# Changing a minibinder against the archaeal ribonuclease VapC

Target, ribonuclease VapC: MARVVVDANVLIAARLSRDQNHDRAVAISRAVDHGTLPTAYVLSDVLEEVINYLQRKGSHDVAVRTLDAIIESSGFEIVHTPKRDIDAGRSLFRKYESLSLTDAVIAASMGRRELEFLYSFDDGFDAVDGITRITTATNPFE

Starting minibinder: DELEARIEELRAQLRALKKRFWDIAEAAGAEGYEEGHARLANSDDPEKRRIPEDFRAEFYAVLGELEELEARQ

Predicted complex (target, then binder):
């Protein structure tokens, strides 16, 4: 079945009304919830980043509601980031100055899972062969 | 084998529960998950007002069982 990956900054922006990417992030999140996009993977370390950030910049209530929504939504699936993705991510981190370690691990996980499409507002991913970054609610399989 | 089959059955139940809840929320006019939850919880129909709580109760009961079985692998 077709799958996509969602970066932390999309999930965060959807919850922060003053974020410059808020409207696009909300549109992506709604399309995922509606099932008009493929099931969206949320890597476990990405989930931790999102929830920790929202707790710091928003509130505990916002963090809990976001966590519950990601767990409970039919359009999202949380997937584990195993050590082998961290190991491969270290190599990508060394290769690509534009990626944080977390982003390099996302890229490594996508490569292992043979996933091409990532919803993200971070243009650092544009340097990575095999990743197509999407910033709108466009379904890449249509 | 038998453990794996049960795990897959529970995963299918979770997916079915999520989809059923979303179909109801979407029919109520929701454009997103949290909005759907709120629309149902604030519905004029008392049967609809129970749906979000009933969904969560059933969902987390199944998830709890799944997590217990996965820990045995």
């Amino acid at each position: 079945m077709a799958r996509v990956v969602v970066d932390a900054n999309v999930l965060i922006a959807a919850r922060l009304s003053r974020d410059q990417n808020h409207d696009r992030a909300v549109a992506i999140s709604r399309a995922v919830d509606h099932g008009t996009l493929p099931t969206a993977y949320v890597l476990s370390d990405v989930l931790e980043e999102v929830i920790n950030y929202l707790q710091r910049k928003g509130s505990h209530d916002v963090a809990v509601r976001t966590l519950d929504a990601i767990i409970e939504s039919s359009g999202f699936e949380i997937v584990h980031t195993p050590k082998r993705d961290i190991d491969a991510g270290r190599s990508l981190f060394r290769k690509y100055e534009s990626l944080s370690l977390t982003d390099a691990v996302i890229a490594a996980s996508m490569g292992r899972r043979e996933l091409e499409f990532l919803y993200s507002f971070d243009d650092g991913f544009d340097a990575v062969d095999g990743i197509t970054r999407i910033t709108t609610a466009t379904n890449p399989f249509e | 084998d038998e453990l794996e089959a049960r795990i897959e059955e529970l995963r299918a139940q979770l997916r079915a529960l999520k989809k059923r809840f979303w179909d109801i929320a979407e029919a109520a006019g929701a454009e997103g998950y949290e909005e759907g939850h709120a629309r149902l919880a604030n519905s004029d129909d008392p049967e609809k007002r129970r749906i979000p709580e009933d969904f969560r109760a059933e969902f987390y009961a199944v998830l709890g069982e799944l997590e217990e079985l996965e820990a045995r692998q």

Every structure here, and every verdict on whether binding rises, falls or holds, is computed rather than measured.

## Helix 1 and the outlying positions

Q: Do K18->Q, K19->N and E31->Q improve recognition over the starting design, our first incumbent?

A: No, predicted recognition worsens. The binder's K18, in helix 1, hydrogen-bonds to the backbone of target I71 and lies against E72, S73 and S74. The shorter, neutral glutamine bonds to the E72 backbone instead and rests only on S74. Position 19 grazes S74 either way, while Q31 in the binder's loop trades a salt bridge to target R30 for a hydrogen bond. Either lost charge could matter.

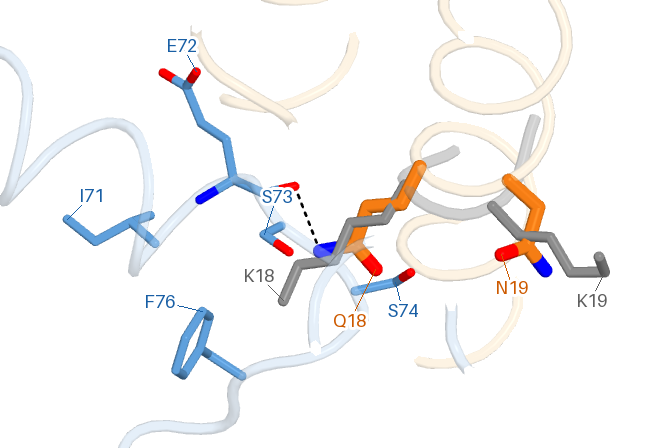
K18->Q and K19->N near target I71 to S74 and F76, with old side chains gray, new ones orange and target residues blue. Throughout, dashed lines are the polar contacts of just the one model drawn; the description keeps to bonds found in a majority of the models.

Q: Would you expect E2->A and K48->L to help the binder engage the target?

A: Yes, they should help, by prediction, and both are carried forward. Neither position, in helices 1 and 3 respectively, makes steady target contact before or after. The backbone of binder A30 gains a hydrogen bond to target H34, but several other contacts lapse, so the interface does not explain the gain.

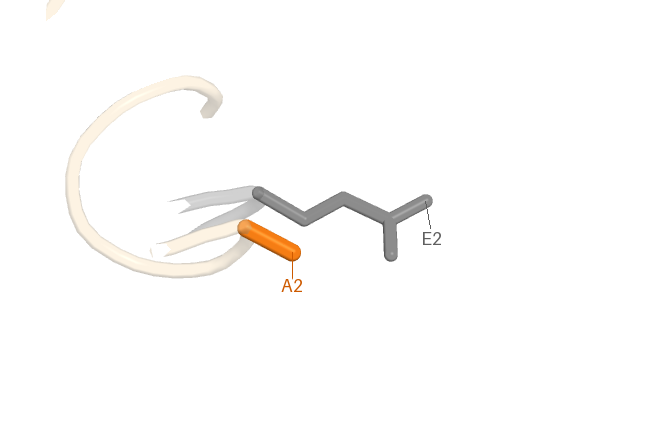
E2->A, with no target residue close enough to draw.

Q: What binding outcome is expected from A41->K and A61->P, relative to the incumbent?

A: Likely improved, and this mutant becomes the incumbent. These positions, in helices 2 and 3, also lack steady target contact before and after. Elsewhere, binder R11 gains a salt bridge to target E77 and a hydrogen bond to the I78 backbone, while binder W22 loses hold of target D33. Any benefit is presumably indirect.

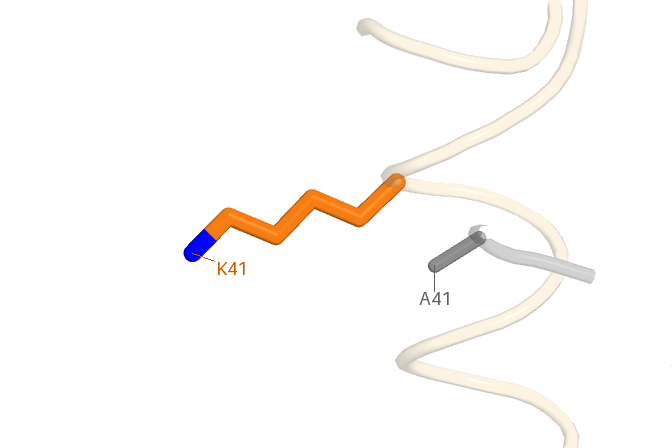
A41->K, with no target residue near enough to show.

Q: Do K19->Q and H37->M confer better recognition?

A: No, predicted recognition is about the same, and the incumbent stays. Binder position 19 still only brushes target S74. In helix 2, methionine lightly touches target E72, where histidine had no steady contact. Such marginal contacts seem to count for little.

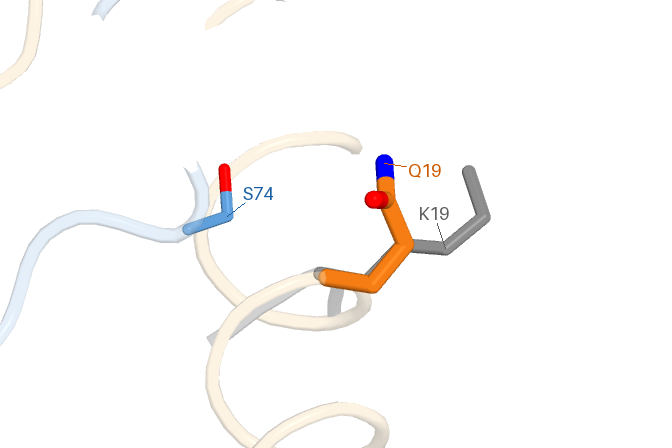
K19->Q beside target S74.

## Helices 1 and 2 and the loop between them

Q: Would you expect R15->Y and Y33->N to aid engagement?

A: No, they are predicted to hinder it greatly. The binder's R15, in helix 1, forms a salt bridge with target E77, albeit near the like-charged R3; tyrosine merely grazes S74. The binder's Y33, in helix 2, lies against target A69, E72 and S73, hydrogen-bonding to E72 and, through its backbone, to D33. The small asparagine contacts target D33 and H34 instead. Both a charge pair and a broad ring surface are lost.

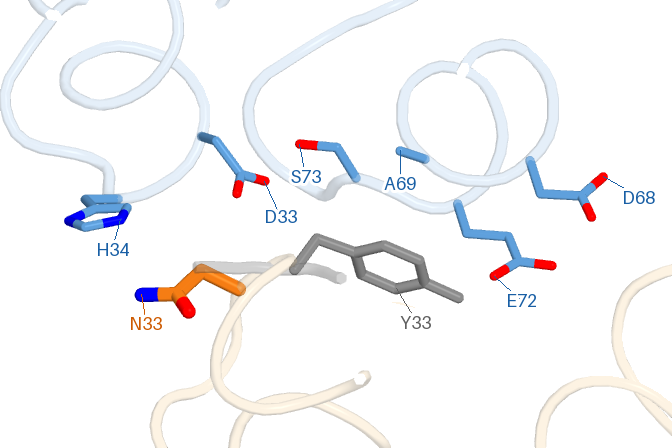
Y33->N among target D33, H34, D68, A69, E72 and S73.

Q: How is a mutant with R15->Y and K18->P expected to compare with the incumbent?

A: Binding is likely much impaired. Tyrosine settles against target S74, and both binder R15 and R11 lose their bridges to E77. In the incumbent, K18 hydrogen-bonds to the backbones of target I71, S73 and F76, as suits an amine among carbonyl oxygens. Proline keeps the packing but has no hydrogen to donate, and may also strain helix 1.

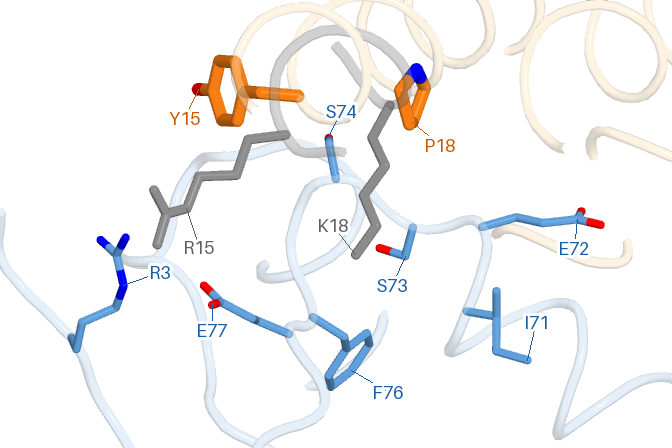
K18->P and R15->Y near target R3, I71 to S74, F76 and E77.

Q: Do R15->D, A30->G and G32->Y sharpen recognition of the target?

A: No, computed recognition worsens sharply. Aspartate has the wrong charge for target E77 and makes no steady contact, and binder R11 lets go of E77 too. In the binder's loop, G30 now skims target H34, while Y32 leans on target R30 where glycine skimmed D33 and H34. These additions apparently cannot offset the lost salt bridges.

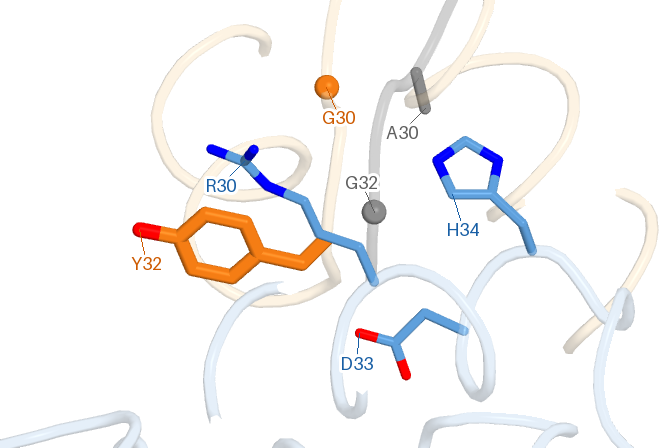
G32->Y and A30->G near target R30, D33 and H34.

Q: Should K18->T and Y33->S help the binder engage?

A: No, the prediction is far worse. No reliable pose emerges, so the new contacts are unknown. Threonine probably cannot reach the target backbone as lysine does, and serine retains a hydroxyl but lacks the ring that covers target A69, E72 and S73.

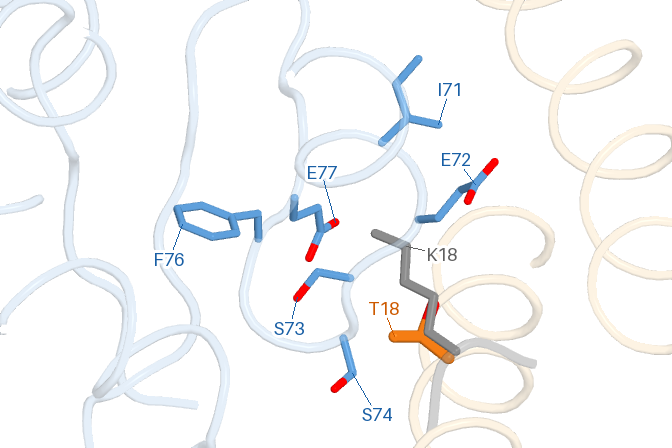
K18->T laid onto the incumbent's pose, near target I71 to S74, F76 and E77.

## Helices 2 and 3 around target E72

Q: What is the expected effect of A30->L and R56->V on binding?

A: It likely falls far below the incumbent's. Binder position 30 has no steady contact as either residue. The binder's R56, in helix 3, forms salt bridges with target D68 and E72, whereas valine is short and uncharged and hardly reaches E72. Leaving this acidic pair without its partner is the more plausible cause.

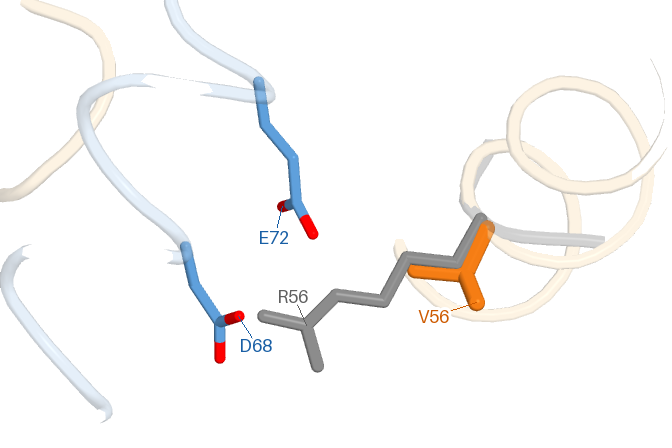
R56->V opposite target D68 and E72.

Q: Is recognition improved by E31->M and Y33->E?

A: No, it is much poorer in the model. Binder M31 preserves the backbone hydrogen bond to target H34. Glutamate at binder position 33 hydrogen-bonds to target S74, but gives up tyrosine's contacts with A69 and E72 and brings a negative charge close to target D33. Binder R56 also loses its bridge to D68. This acidic surface seems a poor home for another acid.

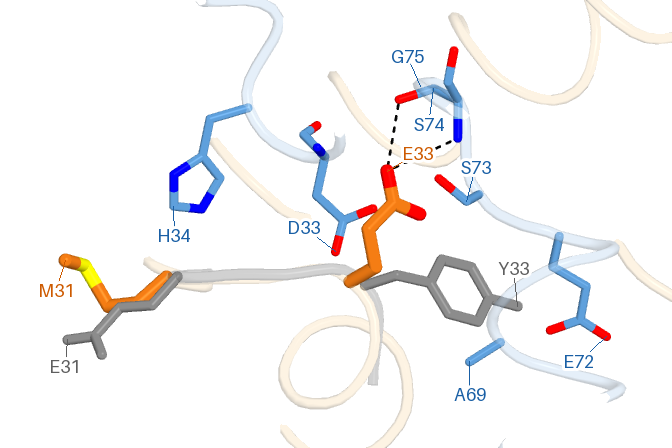
Y33->E and E31->M near target D33, H34, A69 and E72 to G75.

Q: Would you expect R15->K, W22->V and Y33->H to assist engagement?

A: No, predicted engagement suffers badly, and the pose shifts. Lysine keeps the positive charge yet makes no steady contact, so arginine's reach may matter at target E77. Valine loses the packing of binder W22, in helix 1, against target H34. Histidine preserves much of tyrosine's role, including a hydrogen bond to target E72, but misses A69. The blame cannot be divided among the three.

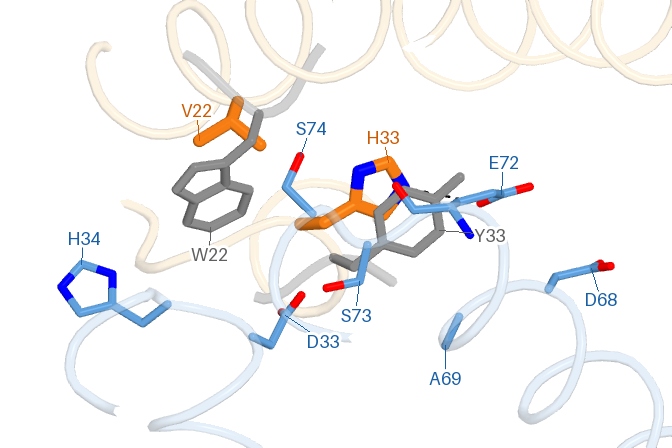
Y33->H and W22->V near target D33, H34, D68, A69 and E72 to S74.

## The face toward target D33 and H34

Q: Where are W22->A and E34->F expected to leave binding?

A: Likely far weaker than the incumbent's. Alanine leaves target H34 and only brushes S74. The binder's E34, in helix 2, forms salt bridges with the target's R15 and R65. Phenylalanine rests against target R15, D33 and A69 but cannot pair with either charge, suggesting that packing is a poor substitute here.

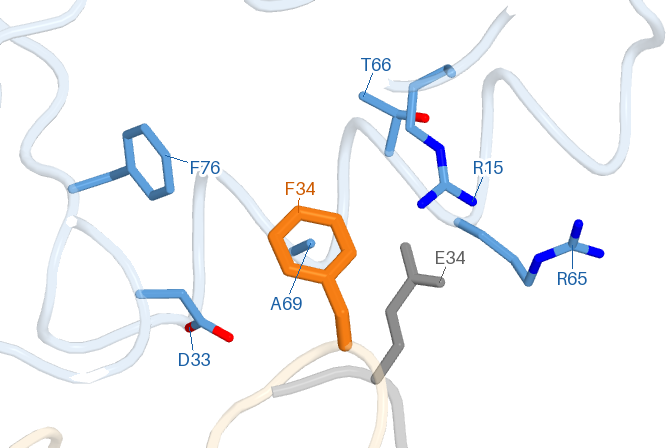
E34->F among target R15, D33, R65, T66, A69 and F76.

Q: Do E31->Q, Y33->T and E34->V give better recognition?

A: No, predicted recognition drops steeply, and the binder sits differently. Its Q31 loses the backbone bond to target H34, and its T33 moves to target D33 and H34. Valine takes over tyrosine's contacts with target A69, E72 and S73, but the bridges to both target arginines disappear, as does binder R11's to E77. Covering the same patch is apparently not enough.

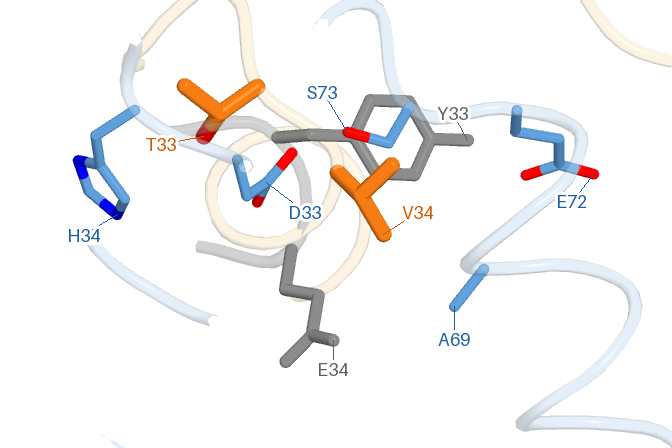
E34->V and Y33->T near target D33, H34, A69, E72 and S73, with the old binder laid onto the new pose.

## Along helices 1 and 3

Q: Would K18->H and G32->R be expected to help engagement?

A: No, they should hinder it severely, and the modelled pose moves. Histidine hydrogen-bonds to target S74 but makes none of lysine's three backbone bonds. Arginine in the binder's loop reaches target V26, at the price of approaching the target's positive R15. The binder's own R15 also loses its bridge to target E77.

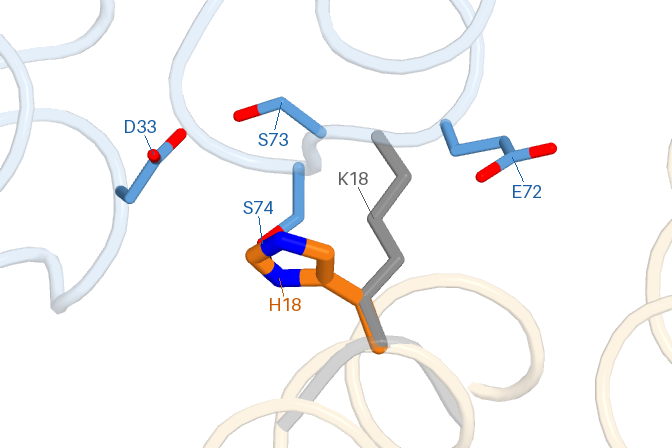
K18->H near target D33 and E72 to S74, with the old binder laid onto the new pose.

Q: What binding is expected with K18->G and W22->F?

A: Likely much impaired, with no trustworthy pose to inspect. Glycine removes the amine that bonds to the target backbone and may loosen helix 1. Phenylalanine is still aromatic but offers target H34 a smaller ring; its own effect cannot be separated out.

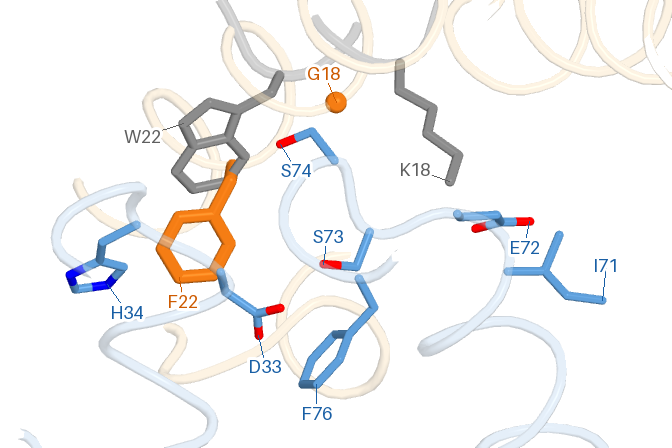
K18->G and W22->F near target D33, H34, I71 to S74 and F76.

Q: Do K19->Q, E26->K and E70->Y confer improved recognition?

A: Yes, predicted recognition improves, and all three are kept. Binder Q19 still grazes target S74, and K26, in helix 1, lightly touches H34 where glutamate had no steady contact. In helix 3, tyrosine lies against target H80 as glutamate did, perhaps more favorably as a ring. Binder R11 trades its bond to the target I78 backbone for one to Y41, though it nears the positive R113, and binder W22 gains a bond to the H34 backbone. No single change can be credited.

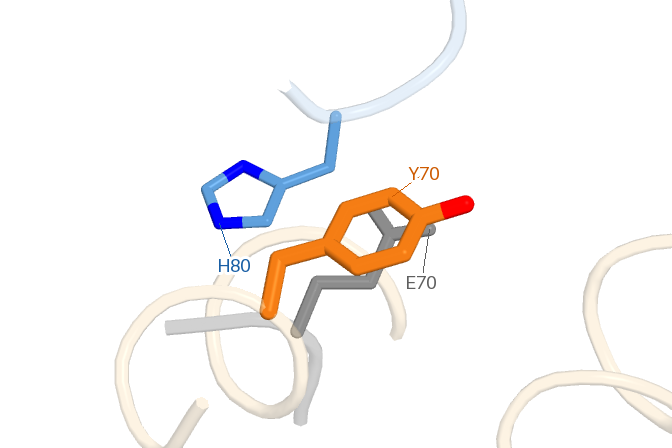
E70->Y against target H80.

## What VapC wants from a binder

The best design carries E2->A, K19->Q, E26->K, A41->K, K48->L, A61->P and E70->Y. It is predicted to bind far better than the start, with a confidently modelled interface.

Its sequence: DALEARIEELRAQLRALKQRFWDIAKAAGAEGYEEGHARLKNSDDPELRRIPEDFRAEFYPVLGELEELYARQ

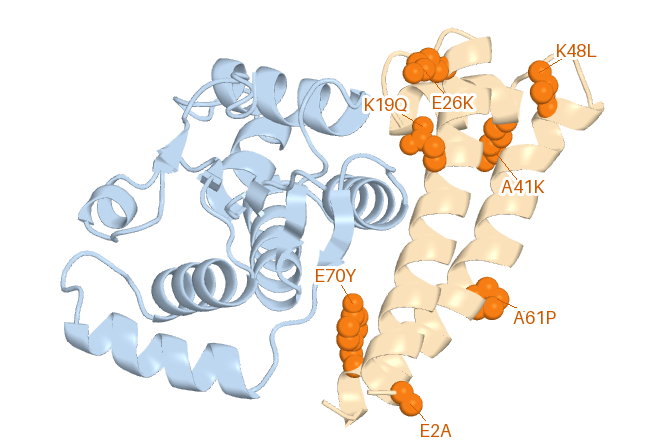
The whole final complex, target pale blue and binder pale orange, with side chains that differ from the start as orange spheres.

The predictions favor a binder centered on target I71 to S74. Binder K18 supplies a long amine-tipped side chain for the target backbone, and Y33 a large hydrogen-bonding ring across A69, E72 and S73. Binder F55, F59 and Y60, never varied, add aromatic packing on target I71 and E72.

Around that center, the models favor matched charges: binder R11 and R15 for target E77, binder R56 for target D68 and E72, and binder E34 for target R15. Binder W22 and Y70 set rings against target H34 and H80.

The predictions argue against replacing binder R15, K18, W22, Y33, E34 or R56, even with similar residues, although each was only changed alongside others. They also discourage an acid beside target D33 or a base beside target R15. The computed gains come from leaving those core positions intact and changing the margins.